Binder mutations against a bacterial SnoaL-like domain-containing protein

Target sequence: MMANQEMETLIHKYVTAYNNFDIEGMIALVHPEVVFKNVTGSNVNVELIGIEELRKLATESKSLFSSRQQTIRDLTFNQDKVMLQIDYEAVLAVDFPNGMKTGDTLRLNGCSEFEFKDGKIFKITDYS

Starting binder: MRYVEIEYRGKTFRIPIPDDDKDLYFEAVAQDDGSVVFVIYTDDGTEKYYYVDKDGKAYPIFF

Predicted starting complex, target first:
């Protein structure tokens, strides 16, 4: 059973790697059978299973931004789960169809749940 | 979860949308490599961003 500080340490390392476009740094922290989900209400919009699918998400998304930053605003622990409140800020490297241009900053708020298995991040659920 | 098929510039894309969103409105910009950035406008006025690769697989842009 992981202590809360161990879970928090993994999450901060994961977010730091994310912010630095360090894909292998992210992958090193996750379970081989990791599950990523993007969810709206009760609907699973996207589900990716395993390191290779997560690597592809991280690889494909990084070309859209020249910089990106997740900032953790809050962490709530419940057993082996951690709920995060996250602020997203990203500078676009391509034009977006909503009228934003390369060099513009896009800001969003998000909520994510992290679950752990065998000392690794096992499930990431992003709520949108 | 449901998917809609969207035709954009002669290609068909499968885009995930929430089950409770009855009206689909979107905008798209194609990239030079054949991928597409989609913005889906939901009934409550929010925007959902997807990156769709050249093979038609959708990814959430913010994860």
């Amino acid at each position: 059973m992981m202590a809360n500080q161990e879970m928090e340490t993994l999450i901060h390392k994961y977010v730091t790697a994310y912010n630095n476009f360090d894909i292998e740094g992210m992958i090193a922290l996750v379970h081989p059978e990791v599950v990523f989900k993007n969810v709206t209400g009760s609907n699973v919009n996207v589900e990716l299973i395993g390191i290779e699918e997560l690597r592809k998400l991280a690889t494909e998304s990084k070309s859209l931004f020249s910089s990106r930053q997740q900032t953790i605003r809050d962490l709530t622990f419940n057993q082996d789960k951690v709920m995060l409140q996250i602020d997203y800020e990203a500078v676009l490297a391509v034009d977006f169809p909503n009228g934003m241009k390369t060099g513009d900053t896009l800001r969003l708020n998000g909520c994510s749940e992290f679950e752990f298995k065998d000392g690794k991040i096992f499930k990431i659920t992003d709520y949108s | 979860m449901r998917y809609v098929e969207i035709e954009y510039r002669g290609k068909t894309f499968r885009i995930p949308i929430p089950d409770d969103d009855k009206d689909l409105y979107f905008e798209a910009v194609a990239q030079d490599d054949g991928s597409v950035v989609f913005v889906i406008y939901t009934d409550d006025g929010t925007e959902k961003y997807y990156y769709v690769d050249k093979d038609g697989k959708a990814y959430p842009i913010f994860f």

All structures and outcomes here come from computer prediction, not laboratory measurement.

1. Changing binder alanine 28 to proline is predicted to impair binding. Ala28 sits in the third strand and only grazes target Pro97, yet the variant has no reliable placement on the target. Proline lacks the backbone NH used in strand pairing, so it may disturb the binder's own sheet.

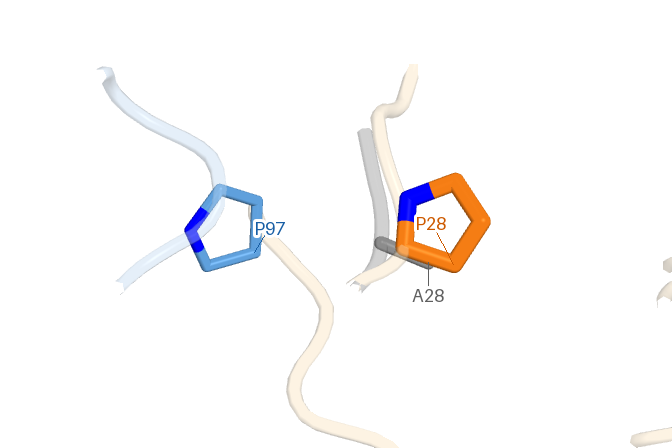
Alanine 28 to proline near target Pro97, with the old side chain gray, the new one orange and target residues blue. Each close-up shows one of several predicted models, with close polar atoms joined by dashes; the description keeps to bonds found in a majority of the models.

2. With tyrosine 3 changed to histidine, predicted binding is essentially unchanged. Tyr3, in the first strand, has no consistent target contact, and histidine merely brushes target Asn45. Binder Met1 picks up target Asn43 while binder Pro18 loses target Thr40. The starting sequence remains the working design.

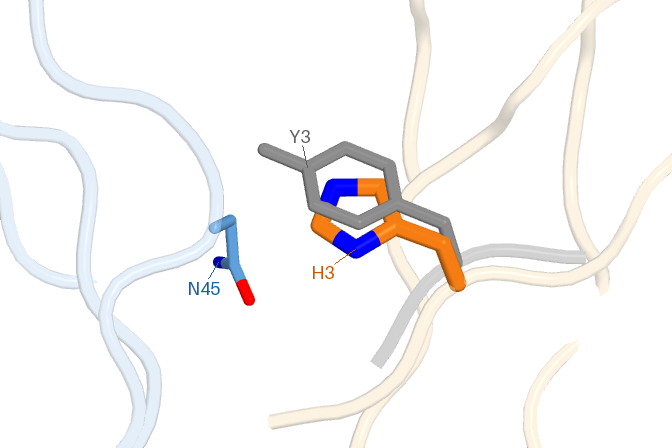
Tyrosine 3 to histidine, with target Asn45.

3. A variant combining tyrosine 41 to tryptophan and phenylalanine 63 to threonine comes out behind in the prediction. Strand residue Tyr41 hardly reaches the target, whereas the terminal Phe63 nestles among target Tyr18, Met26, Phe36, Leu57, Ala58 and Ser61. Small, polar threonine probably fills that largely hydrophobic space poorly, but the docking is uncertain and the mutations' effects cannot be separated.

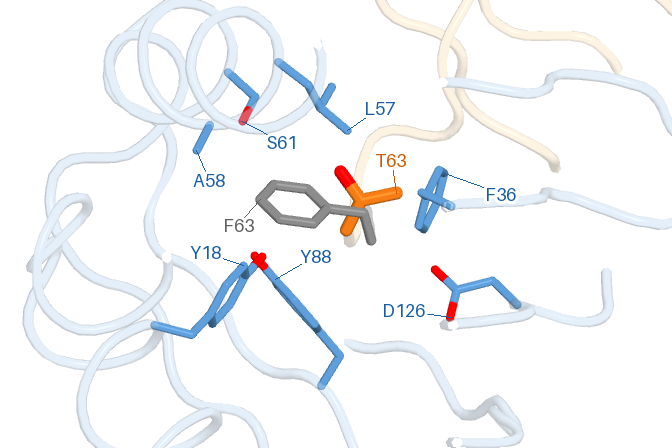
Phenylalanine 63 to threonine, with target residues including Tyr18, Phe36 and Leu57.

4. For phenylalanine 62 to tyrosine, the predicted effect is negative. Phe62, in the binder's C-terminal tail, rests against target Phe65, Tyr88, Leu106 and Leu108. The added hydroxyl may fit badly where the rigid ring holds it, though the variant's placement is too doubtful to show this.

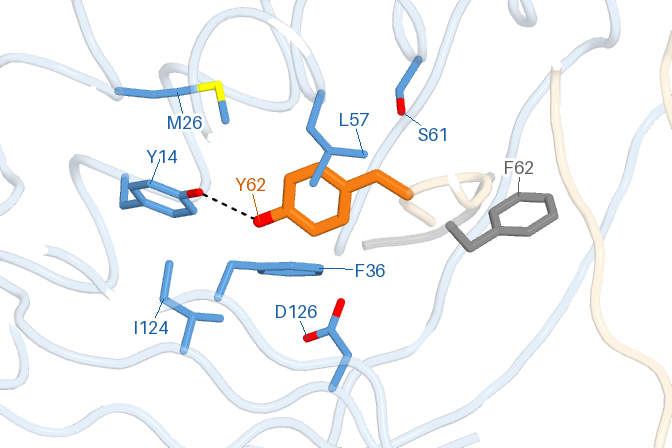
Phenylalanine 62 to tyrosine, with target residues including Phe36, Leu57 and Asp126.

5. Together, glutamate 27 to isoleucine, glutamate 47 to methionine and isoleucine 61 to threonine are predicted to impair binding severely. In the working design, Glu27 lies against target Pro97, Glu47 hydrogen-bonds to target Asn98, and Ile61 contacts target Leu64, Phe65 and Phe96. Methionine is a poor hydrogen-bond partner and threonine offers less nonpolar surface. Either could matter, but no dependable complex emerges and no mutation can be singled out.

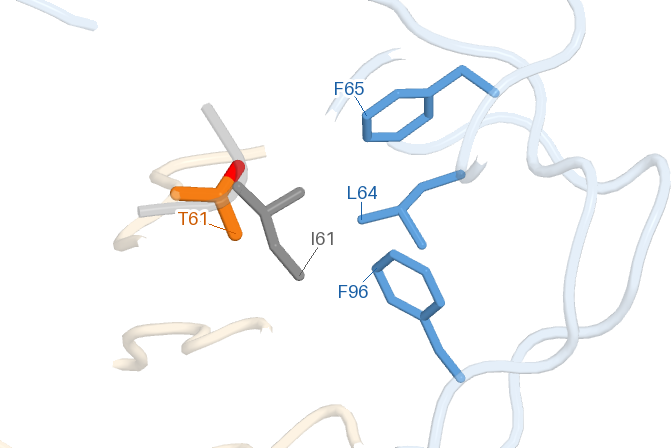
Isoleucine 61 to threonine, overlaid on the earlier design's pose, with target Leu64, Phe65 and Phe96.

6. The variant with phenylalanine 63 to glutamine is predicted to bind more weakly. Its position on the target is unresolved. This time the tail residue changes alone, which suggests that a polar amide cannot replace the ring beside target Tyr18, Phe36 and Leu57.

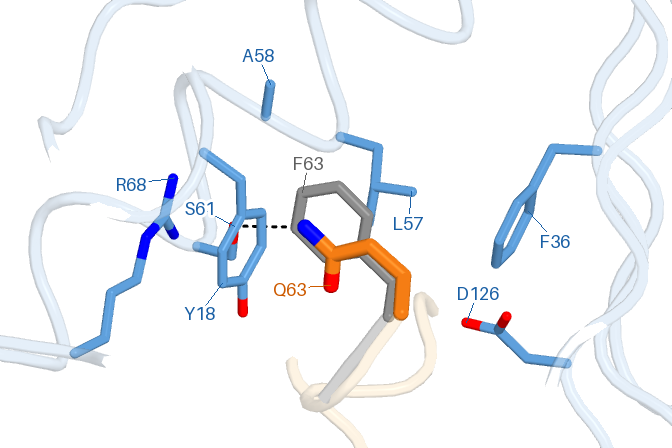
Phenylalanine 63 to glutamine, with target residues including Tyr18, Phe36 and Leu57.

7. Pairing tyrosine 50 to histidine with phenylalanine 63 to isoleucine reduces predicted binding. Tyr50, in the fifth strand, only skims target Asn38, Asn45 and Val46. Isoleucine keeps position 63 hydrophobic, so the ring's size and flat shape may also count. However, His50 could be responsible, and the modelled arrangement is unreliable. The working design is still the starting sequence.

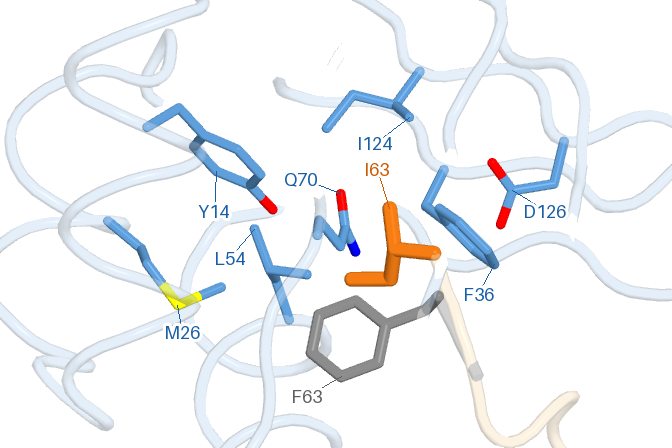
Phenylalanine 63 to isoleucine, with target residues including Tyr14, Met26 and Phe36.

8. Mutating valine 29 to lysine is predicted to improve binding. From the third strand, valine touches target Pro97, while lysine reaches both Pro97 and Asp95. Its long chain can lie along this target loop, and its positive charge plausibly suits the aspartate, although no salt bridge appears. Binder Phe63 loses its backbone hydrogen bond to target Gln70. Lys29 joins the working design.

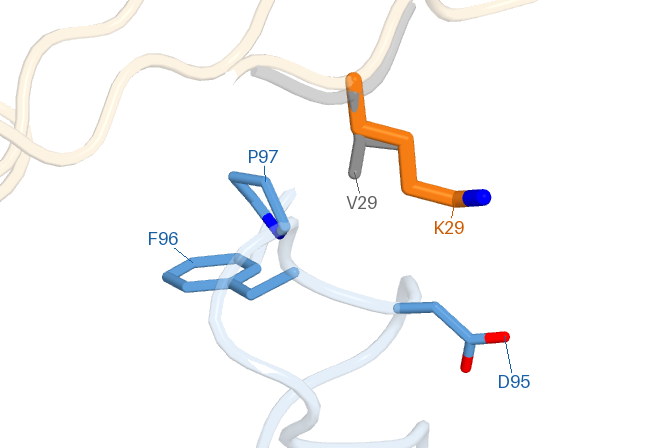
Valine 29 to lysine, with target Asp95, Phe96 and Pro97.

9. The combination of tyrosine 51 to phenylalanine, proline 60 to serine and phenylalanine 62 to arginine comes out ahead in the prediction. Phe51 gives up tyrosine's hydrogen bond to target Glu60, but lies along the helix bearing Leu57, Glu60, Ser61 and Leu64. Ser60 trades proline's mostly nonpolar contacts for hydrogen bonds to target Asn38 and Glu47. Arg62 leaves the Phe65 and Leu108 patch, keeps touching target Tyr88, forms a salt bridge with Asp126, and hydrogen-bonds to Ser112 and the Cys111 backbone. A long, flexible cation seems able to satisfy polar groups that the aromatic rings could not. Binder Asp55 also gains a salt bridge to target Lys56. The mutations share the credit, and all are carried forward.

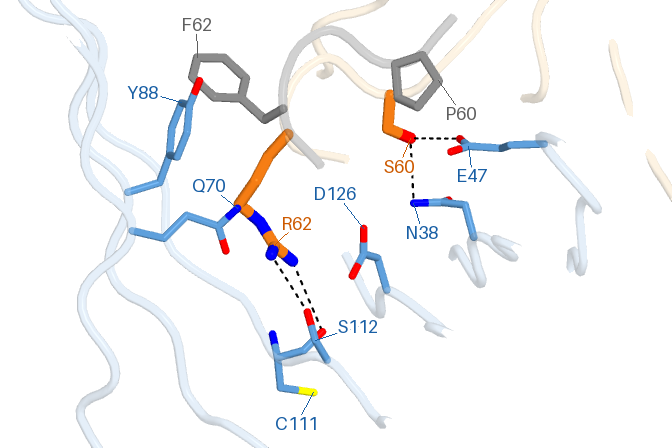
Phenylalanine 62 to arginine and proline 60 to serine, with target residues including Asn38, Glu47, Ser112 and Asp126.

10. Predicted binding is reduced when tyrosine 59 becomes phenylalanine. Tyr59, in the sixth strand, contacts target Glu47, Leu48 and Leu57. Phenylalanine keeps the leucines and exchanges Glu47 for Phe36 and Val46. Meanwhile, binder Lys57 and Ser60 lose backbone-mediated hydrogen bonds to target Glu47, though Ser60 gains one to Asn38. Removing the hydroxyl may shift the strand unfavorably, and Tyr59 stays.

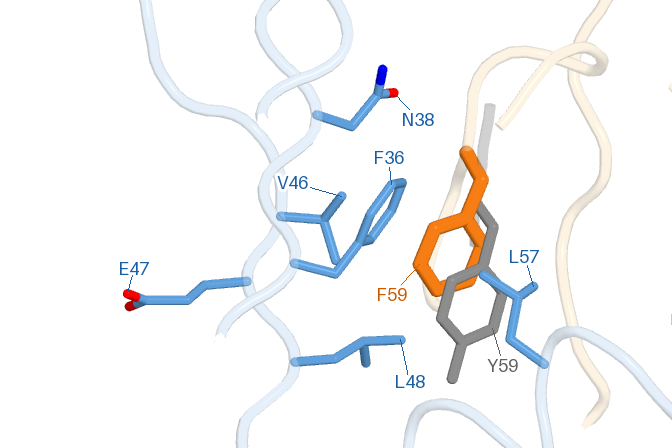
Tyrosine 59 to phenylalanine, with target residues including Phe36, Val46, Glu47 and Leu48.

11. Tyrosine 41 to histidine makes no appreciable difference to predicted binding. Tyrosine only just reaches target Asn98, and histidine has no lasting target contact, so there is apparently little to lose at this spot in the fourth strand. The working design keeps Tyr41.

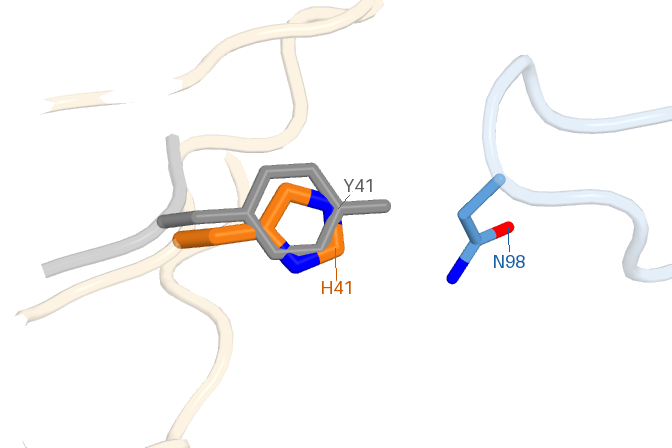
Tyrosine 41 to histidine, with target Asn98.

12. Replacing lysine 29 with isoleucine has a strongly negative predicted effect. Isoleucine still touches target Asp95 and Pro97 and even adds Phe96, so the local contacts do not explain the size of the drop. Elsewhere, binder Gln31 and Val37 lose target Leu64, and binder Ile17 loses a backbone hydrogen bond to target Asn43. Since lysine beats both valine and isoleucine, charge or flexibility probably matters more here than hydrophobic bulk. Lys29 stays.

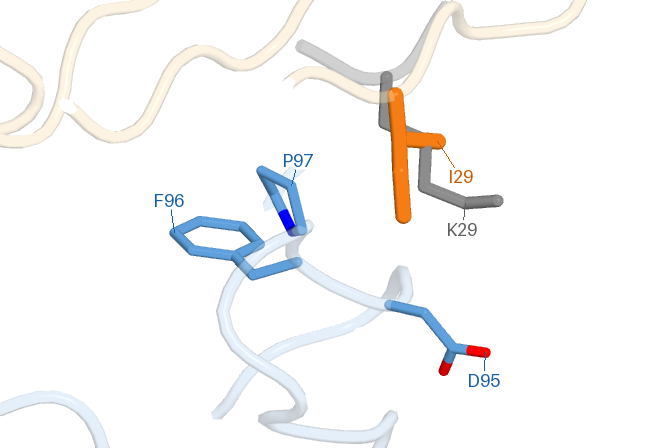
Lysine 29 to isoleucine, with target Asp95, Phe96 and Pro97.

13. With alanine 58 changed to leucine, the binder is predicted to bind more tightly. Alanine makes no regular target contact from the sixth strand, but the longer leucine reaches target Asn45 and may fill a gap. Nearby contacts reorganize: binder Met1 and Tyr3 engage target Asn43, while binder Pro16, Ile17 and Pro18 let go of that region. Leu58 enters the working design.

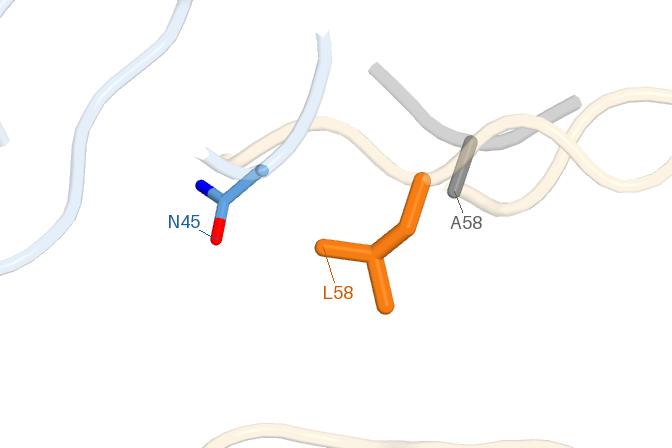
Alanine 58 to leucine, with target Asn45.

14. Predicted binding is improved by glutamate 27 to aspartate together with lysine 54 to serine. The shorter acid still rests on target Pro97. Loop residue Lys54 barely reaches target Glu60, and serine has no persistent contact. Binder Tyr41 settles against target Asn98, binder Ile61 gains target Leu108, and binder Asp53 stops touching the like-charged target Glu60. These shifts may help, but they do not clearly explain the gain or assign it to either mutation. Both are kept.

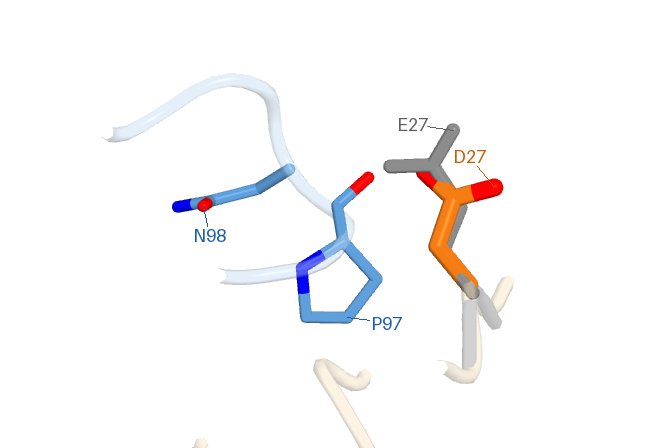
Glutamate 27 to aspartate, with target Pro97 and Asn98.

15. Aspartate 43 to serine comes out about level in the prediction. Neither side chain in this binder loop engages the target, which likely explains the tolerance. A hydrogen bond to target Asn43 passes from binder Tyr3 to the backbone of binder Met1. The mutation is not adopted.

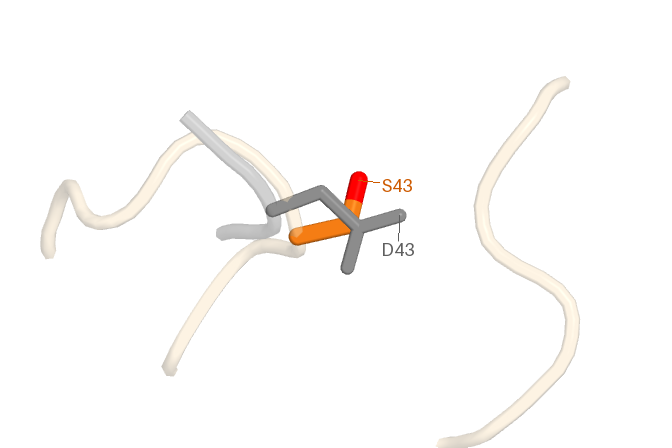
Aspartate 43 to serine, with no target residue near enough to draw.

16. Combining tyrosine 25 to lysine, valine 37 to isoleucine and tyrosine 41 to histidine leaves predicted binding about the same. Position 25 stays clear of the target. Ile37 retains valine's contacts with target Phe96 and Pro97 and adds Leu64, while His41 loosens the contact with target Asn98. These strand mutations may be individually minor or may cancel out, and none is kept.

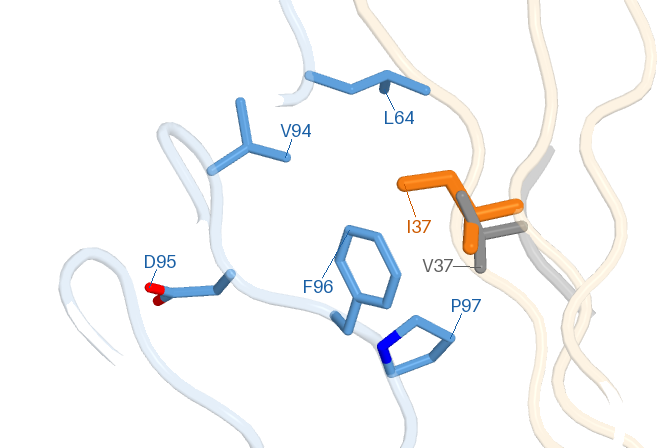
Valine 37 to isoleucine, with target residues including Leu64, Phe96 and Pro97.

The best design is variant 14, which carries Asp27, Lys29, Phe51, Ser54, Leu58, Ser60 and Arg62. It comes out far ahead of the start in the prediction, and its interface is modelled with confidence.

Final binder: MRYVEIEYRGKTFRIPIPDDDKDLYFDAKAQDDGSVVFVIYTDDGTEKYYFVDSDGKLYSIRF

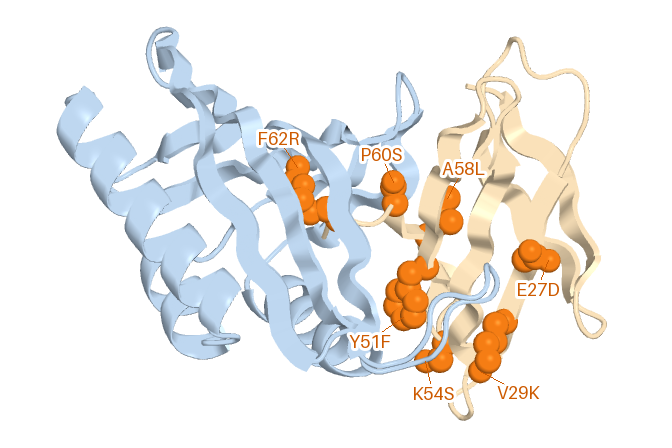
The final complex, with the target pale blue, the binder pale orange and side chains that differ from the start as orange spheres.

Against this target, the predictions favor a binder tail that mixes hydrophobic and polar anchors. Binder Ile61 supplies nonpolar surface for target Phe65, Phe96 and Leu108, and Arg62 reaches target Asp126, Ser112 and Gln70. Phe63 lies against target Leu57 and Ser61, with its backbone hydrogen-bonded to Tyr18. Just before the tail, the predictions favor leucine at 58 against target Asn45, tyrosine at 59, and a small hydrogen-bonding serine at 60 near target Asn38. Ser60 and Arg62 are supported only as a set with Phe51, which touches target Leu64.

The binder's sheet covers the target loop from Asp95 to Asn98. Lysine is favored at 29, and the best design has valines at 37 and 39 against target Pro97, with binder Glu47 and Tyr49 hydrogen-bonding to target Asn98. Binder positions 3, 41 and 43 tolerate the conservative changes tried alone.

The predictions argue against proline at 28, isoleucine at 29, phenylalanine at 59, tyrosine at 62, and the combined Ile27, Met47 and Thr61. They also discourage replacing Phe63, although only glutamine is tested there by itself.